Researcher: The binder covers a patch of a Bacillota C40 family peptidase where loops and strands meet a tyrosine-rich helical stretch. It is an antibody Fv, numbered sequentially along each chain.

The target sequence is: MGVPYVWGGTAPDGWDCSGYTQYVMKENGITIPRTAVEQYNTGTAVNKTDLKAGDLVFFTTYKPGASHVGFYMGDGKFIHASSAAKEVTINSLSEDYYTQHYIGARRYIQ

The starting design is: VH: EVKLVESGEGLVKPGGSLKLSCAASGFTFSSYSMSWVRQTPEKRLDWVAYITKSGSGAYYADTVKGRFTISRDNARNTLYLQMSSLKSEDTAMYYCTRNHTLPYSYYMDVWGTGTTVTVSS VL: DIVMTQSQKFMSTSVGDRVSVTCKASQNVYEAVAWYQQKSGQSPKVVIYSASFRFSGVPDRFTGSGSGTDFTLTISNVQSEDLAEYFCHQSKKDPQTFGGGTKLEIK

A model of the two together, with the target as the first chain:
């Protein structure tokens, strides 16, 4: 089931996208790796059509491979730490940027 | 209809103070970070300040740091810019902007109509 | 500070032409560049974000390209309504900075 909660406000100093996901998972009793690449390589693969709230969604951004990660929230939306905005924010997977850069999803919460 | 409307225009002398407001409507204000951007008489755009969606983080251009304060009231859907120790270089059209964030960049997807600040002896 | 340089202040063109507006960053800004169009008497409006993505409702004759330090806004099949000033902007590093602008004139 996994019910990610929405964090308002600014991500703490030193958190990047995968530090955020690691922190949230730790607060829910689940240990996941520190880096986005490792989080992508470790979890159970999930097809985009089978996404459920709490699944991790991954994107390639400024470098090849998994360089950005967030939590799927349902209804085509995901929550993530944006280093450019220095805060946690919600975006839609249907935005052209995220559609083009999407590489997959992983499930850690059964 | 998404709208941002600035107010608080004024003519002030150097050293003076002025507070700008930006009224937001047509969207969930508390879900967006916001900025102030100014356009000088020479038409140059200068980023002034950025505020996180909760208001917990505020960031400033060096030229205004210590003199300007960005704030927001999410219950009233209003963004503010408190300006003090004004200089002639602060003369500009001031826009509030709504930010759309990406993982490693952002852009201003909505701009207000602008309000004029003139600093003159 | 990262300096965004638009070396051409004015450009003159005709309807139907292809024009390219350039912008050079003093440091690597990756793809963290947006392009803004400002028509006389109006607020700026975003046309391109993340270097190459067209904002919703922007005609496909507008394209953005580049990464790192060199960026280009290209307008193909220029129309009379494209008369505007165009500004590049970087959001990679604070303070965010704009280019000085390029005013496009239509003959």
């Amino acid at each position: 089931m996994g019910v990610p909660y929405v964090w308002g406000g600014t991500a703490p100093d030193g958190w990047d996208c995968s530090g955020y996901t690691q922190y949230v998972m730790k607060e829910n009793g689940i240990t996941i790796p520190r880096t986005a690449v490792e989080q992508y390589n470790t979890g159970t693969a999930v097809n985009k059509t089978d996404l459920k709230a709490g699944d991790l969604v991954f994107f390639t951004t400024y470098k090849p491979g998994a360089s950005h990660v967030g939590f799927y929230m349902g209804d085509g939306k995901f929550i993530h730490a944006s280093s450019a905005a220095k805060e946690v924010t919600i975006n839609s997977l249907s935005e052209d940027y995220y559609t083009q850069h999407y590489i997959g999803a992983r499930r850690y919460i059964q | 209809e998404v709208k941002l409307v600035e107010s608080g225009e004024g003519l002030v002398k150097p050293g003076g103070s002025l507070k700008l407001s930006c009224a937001a409507s047509g969207f969930t204000f508390s879900s967006y970070s916001m900025s102030w951007v100014r356009q000088t008489p020479e038409k140059r755009l200068d980023w002034v300040a950025y505020i996180t969606k909760s208001g917990s983080g505020a960031y400033y251009a060096d030229t205004v740091k210590g003199r300007f304060t960005i704030s927001r009231d999410n219950a009233r859907n209003t963004l503010y810019l408190q300006m003090s120790s004004l200089k002639s270089e602060d003369t500009a059209m001031y826009y509030c902007t709504r930010n759309h964030t990406l993982p490693y960049s952002y852009y201003m997807d909505v701009w207000g109509t602008g309000t004029t600040v003139t600093v003159s002896s | 500070d990262i300096v965004m340089t638009q070396s051409q202040k004015f450009m003159s063109t005709s309807v139907g032409d292809r024009v390219s507006v350039t912008c050079k960053a003093s440091q690597n800004v990756y793809e963290a560049v947006a392009w803004y169009q400002q028509k006389s008497g109006q607020s700026p409006k975003v046309v391109i974000y993340s270097a190459s993505f067209r904002f919703s409702g922007v005609p496909d004759r507008f394209t953005g390209s580049g990464s790192g330090t060199d960026f280009t806004l290209t307008i193909s099949n220029v129309q009379s309504e494209d008369l505007a000033e165009y500004f590049c902007h970087q959001s990679k590093k604070d303070p965010q900075t704009f280019g000085g602008g390029t005013k496009l004139e239509i003959k």

How do they meet?

Modeller: CDR-H3 lies between the target's Ser82 to Ala85 segment and its Tyr97 and Tyr98. CDR-H2 covers target Lys86 and Glu87, while VL reaches target Tyr62, Lys86 and the helix. All structures and outcomes here are computed, not measured. Each mutant is compared with its parent, the best design so far.

Researcher: What does VH serine 105 to glycine do?

Modeller: Predicted binding is essentially unchanged. Serine and glycine both just graze target Ala84, so the hydroxyl seems to contribute little. The starting design remains the parent.

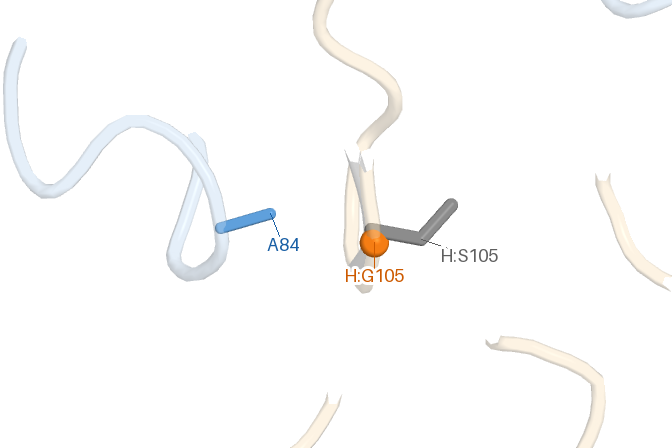
VH serine 105 to glycine beside target Ala84, with the old side chain gray, the new one orange and the target blue. The close-ups each come from a single predicted structure, whose polar contacts are dashed; some don't hold up in repeat predictions, and the text doesn't count them.

Researcher: And VH proline 103 to glutamine?

Modeller: The calculation has no real preference, so proline stays. Its ring rests against target Thr61, His68, Tyr97 and Tyr98. Glutamine hydrogen-bonds to Thr61 and His68 and adds bonds through its backbone, but the tyrosine packing goes, as does the bond from VH Tyr104 to the backbone of target Ser67. Gains and losses may cancel.

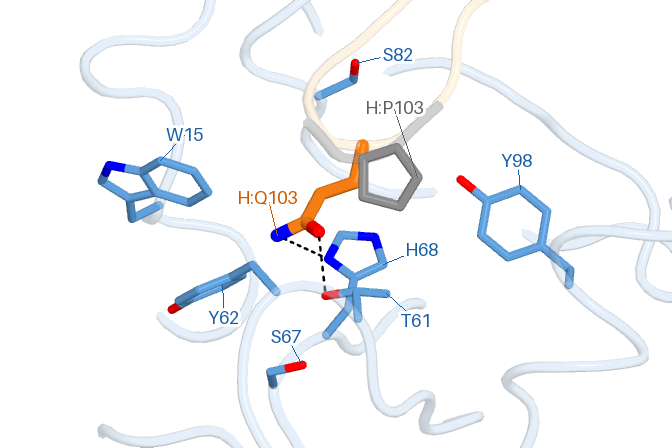
VH proline 103 to glutamine among target Thr61, Ser67, His68 and Tyr98.

Researcher: What about VL serine 50 to tyrosine?

Modeller: This mutant is predicted to bind more weakly and is dropped. Serine sits against target Tyr97, where a ring may not fit, though the mutant cannot be placed reliably enough to tell.

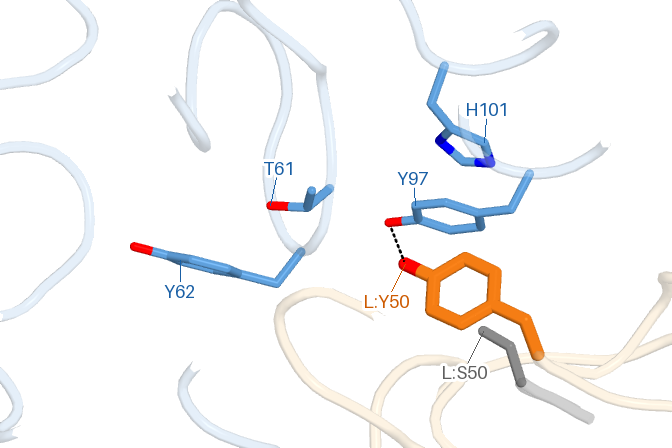
VL serine 50 to tyrosine near target Tyr62, Tyr97 and His101.

Researcher: And VL serine 50 to glycine?

Modeller: It comes out about level in the calculation. The contact with target Tyr97 disappears, which suggests it is worth little. The parent keeps serine.

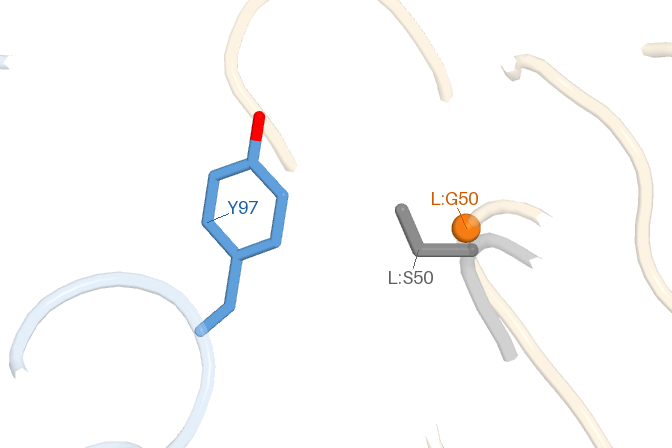
VL serine 50 to glycine beside target Tyr97.

Researcher: Suppose VH takes lysine 53 to serine, serine 54 to arginine and tyrosine 104 to threonine together?

Modeller: The combination is expected to be a stronger binder and becomes the parent. VH Ser53 trades lysine's salt bridge with target Glu87 for a hydrogen bond, keeping the backbone bond. VH Arg54 reaches target Trp7, where serine had no lasting contact. VH Thr104 still leans on target Tyr62 but gives up tyrosine's contacts with Thr61, Ser67 and Ser83. No single replacement can take the credit.

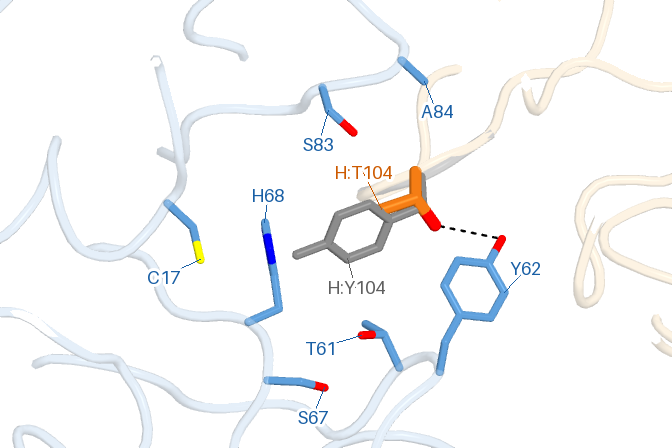
VH tyrosine 104 to threonine among target Thr61, Tyr62, Ser67 and Ser83.

Researcher: How does VL glutamate 31 to aspartate fare?

Modeller: Modelled binding stays about the same, and so glutamate is retained. It has no stable partner on the target, and the shorter acid only brushes target Tyr97.

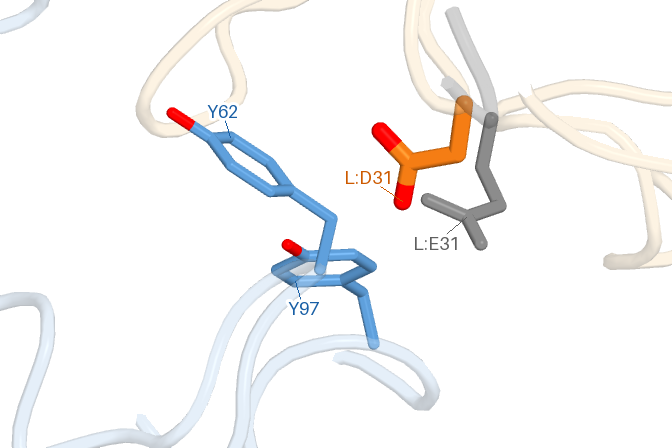
VL glutamate 31 to aspartate near target Tyr62 and Tyr97.

Researcher: What of VH leucine 102 to isoleucine, VH serine 105 to isoleucine and VL phenylalanine 53 to arginine?

Modeller: They are strongly disfavored by the calculation and discarded. In the parent, VH Leu102 nestles against target Tyr97 and Tyr98, VH Ser105 skims target Ala84, and VL Phe53 covers target Asp96, Tyr97 and Gln100. Disturbed packing along the helix is plausible, but the mutant has no dependable bound structure, and the blame cannot be divided.

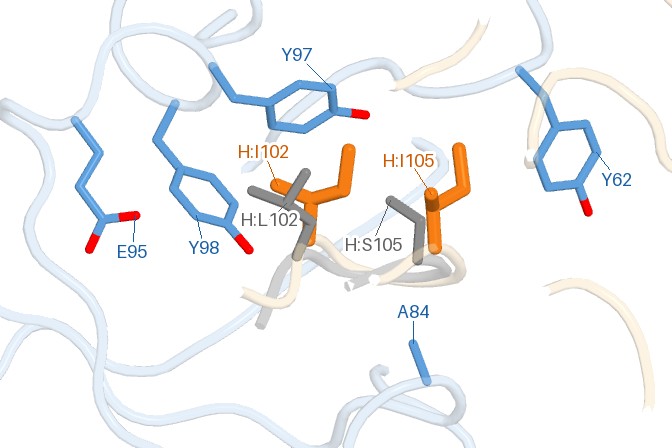
VH leucine 102 to isoleucine and serine 105 to isoleucine, with target Ala84, Tyr97 and Tyr98.

Researcher: And VH arginine 54 to asparagine, VH threonine 104 to leucine and VL tyrosine 30 to methionine?

Modeller: The prediction is roughly a tie, so the parent stands. VH Asn54 leaves target Trp7 and merely grazes Gly8 and Gly9. VH Leu104 meets target Tyr62 as threonine does, and VL Met30 engages that ring more fully than the parent's tyrosine. Either these positions are tolerant or the effects offset each other.

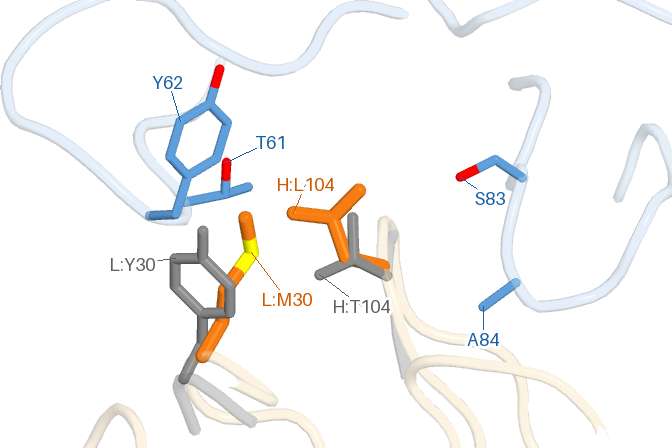
VH threonine 104 to leucine and VL tyrosine 30 to methionine, with target Thr61, Tyr62 and Ser83.

Researcher: What happens with VL serine 50 to arginine?

Modeller: It is predicted to bind far more weakly, and serine stays. The bound arrangement is uncertain, but with glycine tolerated and tyrosine disfavored, I infer that space beside target Tyr97 is limited.

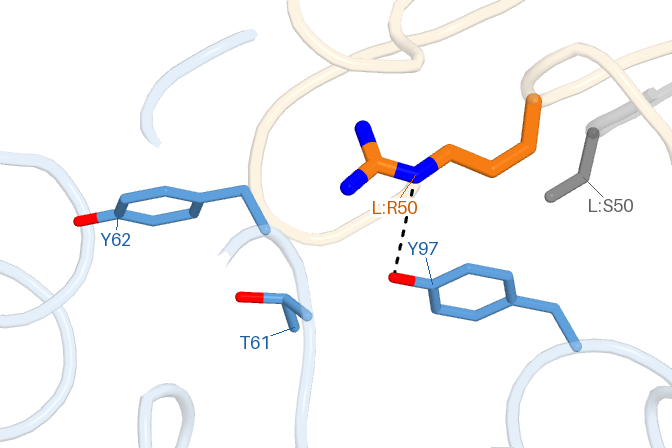
VL serine 50 to arginine near target Thr61, Tyr62 and Tyr97.

Researcher: How about VH tyrosine 59 to glycine, VH threonine 104 to alanine and VL aspartate 94 to tyrosine?

Modeller: That mutant is expected to be a weaker binder and is set aside. Target Lys86 loses both the ring of VH Tyr59 and its salt bridge to VL Asp94, although VL Tyr94 lies against it and bonds to the backbone of target Ala84. VH Ala104 no longer reaches target Tyr62, and VH Tyr50 lets go of target Ala85. Any of these losses could matter.

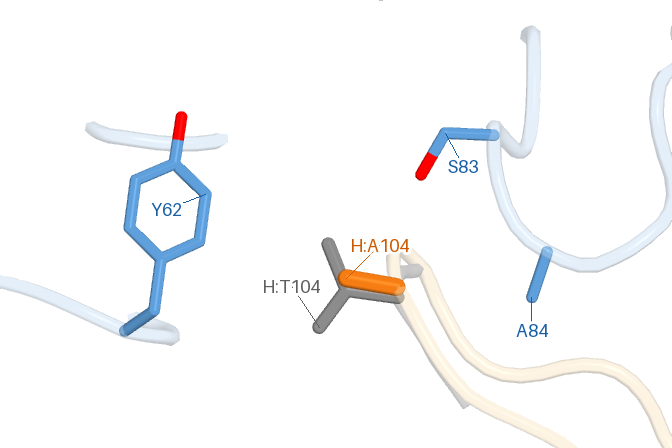
VH threonine 104 to alanine beside target Tyr62, Ser83 and Ala84.

Researcher: What does VH leucine 102 to isoleucine do alone?

Modeller: The calculation disfavors it, so leucine remains. Both residues contact target Tyr97 and Tyr98 and bond through the backbone to target Ser82, so the contacts don't explain the difference. Branching nearer the backbone may fit this loop less comfortably.

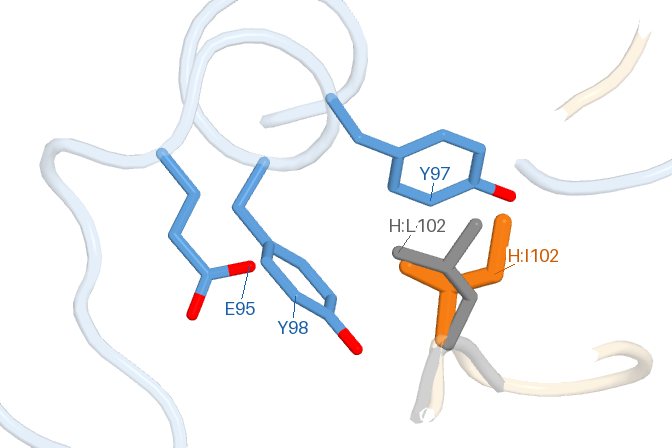
VH leucine 102 to isoleucine beside target Glu95, Tyr97 and Tyr98.

Researcher: And VH threonine 101 to tyrosine, with VL serine 50 to threonine and VL aspartate 94 to glutamate?

Modeller: Weaker binding is predicted, and none is kept. VH Tyr101 preserves threonine's contacts with target Ala85, Thr89 and Asn91 and adds a hydrogen bond to Glu87. VL Thr50 still meets target Tyr97. VL Glu94, despite its matching charge, loses the salt bridge to target Lys86, a possible cause that this mutant does not isolate.

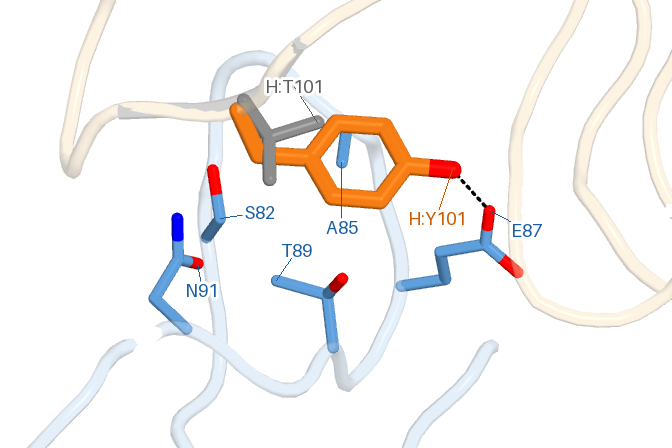
VH threonine 101 to tyrosine among target Ala85, Glu87, Thr89 and Asn91.

Researcher: What about VH serine 33 to threonine, VH serine 53 to glycine and VL aspartate 94 to glycine?

Modeller: A much weaker binder is expected, leaving the parent in place. The glycines remove the side chains that bond to target Glu87 and Lys86, while threonine adds bulk where VH Ser33 lightly touches Glu87. Losing those polar anchors may be responsible, but there is no trustworthy model of this complex to check against.

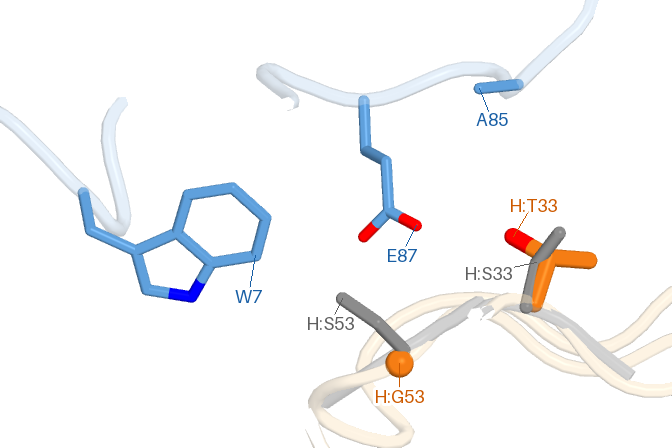
VH serine 53 to glycine and serine 33 to threonine, overlaid on the parent's pose near target Trp7, Ala85 and Glu87.

Researcher: How does VH proline 103 to aspartate fare?

Modeller: It is predicted to bind more tightly and becomes the parent. Aspartate hydrogen-bonds to target Thr61 and Tyr97 while retaining proline's packing against Thr61, His68 and Tyr97. Packing against target Tyr98 goes, but the backbone gains bonds to Tyr98 and Ala84. Glutamine also adds hydrogen bonds, without benefit in the earlier parent, so aspartate's shorter reach or its charge may be what suits this pocket.

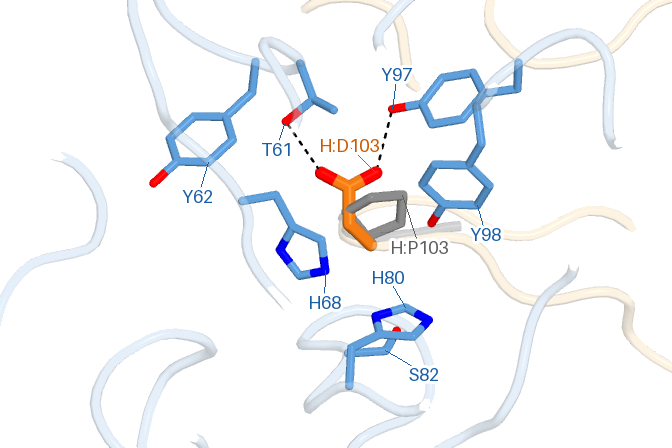
VH proline 103 to aspartate among target Thr61, His68, Tyr97 and Tyr98.

Researcher: And VH tyrosine 106 to leucine?

Modeller: This replacement is favored by the calculation and carried forward. In the parent, tyrosine makes only glancing contact with target Ala84, whereas leucine settles against it. A compact aliphatic side chain probably fits the alanine methyl better.

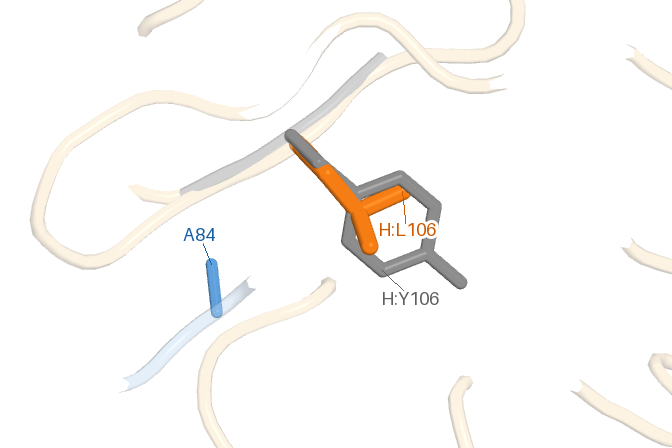
VH tyrosine 106 to leucine beside target Ala84.

Researcher: What does VH serine 56 to arginine do?

Modeller: Computed binding hardly moves, so serine stays. Arginine gives up serine's hydrogen bond to target Thr10 and only skims Gly9. Elsewhere, VH Asp103 gains a hydrogen bond to target Tyr98, which may compensate.

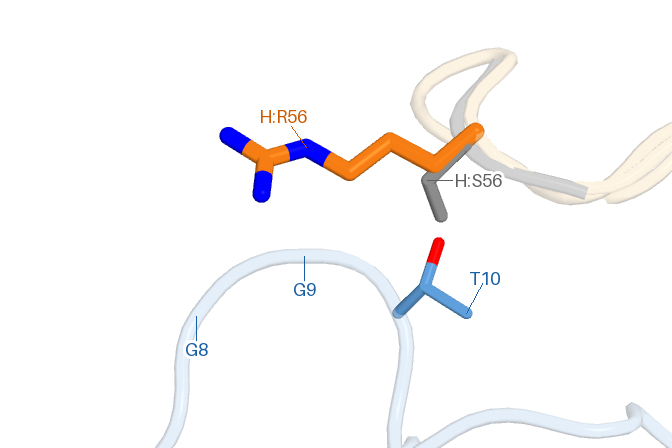
VH serine 56 to arginine near target Gly8, Gly9 and Thr10.

Researcher: Which design is best overall?

Modeller: The current parent, which is predicted to bind far more tightly than the start, with a confidently modelled interface. VL is unchanged. VH carries lysine 53 to serine, serine 54 to arginine, proline 103 to aspartate, tyrosine 104 to threonine and tyrosine 106 to leucine.

Its sequence is: VH: EVKLVESGEGLVKPGGSLKLSCAASGFTFSSYSMSWVRQTPEKRLDWVAYITSRGSGAYYADTVKGRFTISRDNARNTLYLQMSSLKSEDTAMYYCTRNHTLDTSLYMDVWGTGTTVTVSS VL: DIVMTQSQKFMSTSVGDRVSVTCKASQNVYEAVAWYQQKSGQSPKVVIYSASFRFSGVPDRFTGSGSGTDFTLTISNVQSEDLAEYFCHQSKKDPQTFGGGTKLEIK

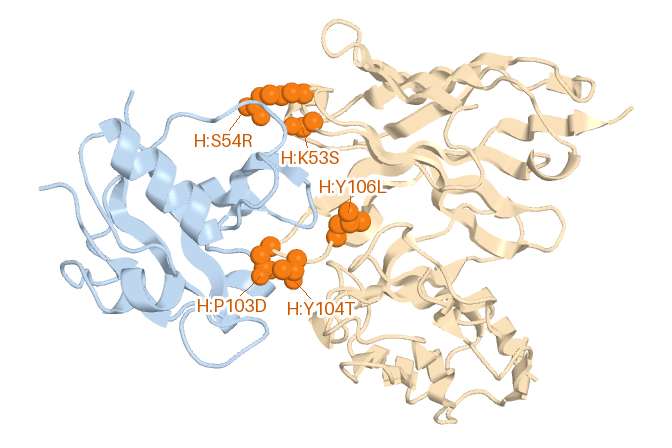
The final complex, with the target pale blue, the binder pale orange and side chains that differ from the start as orange spheres.

Researcher: So what does this target want from a binder?

Modeller: In CDR-H3, the predictions favor leucine over isoleucine at VH 102 against target Tyr97 and Tyr98, a short acid at VH 103 among target Thr61, His68 and Tyr97, and leucine at VH 106 on target Ala84. Single replacements support each choice.

Around that core, they favor keeping VH Ser53 bonded to target Glu87, VH Tyr59 and VL Asp94 at target Lys86, and the aromatic VL Phe53 on the helix, although that evidence comes only from combined replacements. VH 54, 56 and 104 and VL 30 and 31 appear to allow some variety.

They argue for a small residue at VL 50 and against a bulky one there. They also counsel caution with any replacement that breaks the salt bridge to target Lys86, even one that keeps the charge.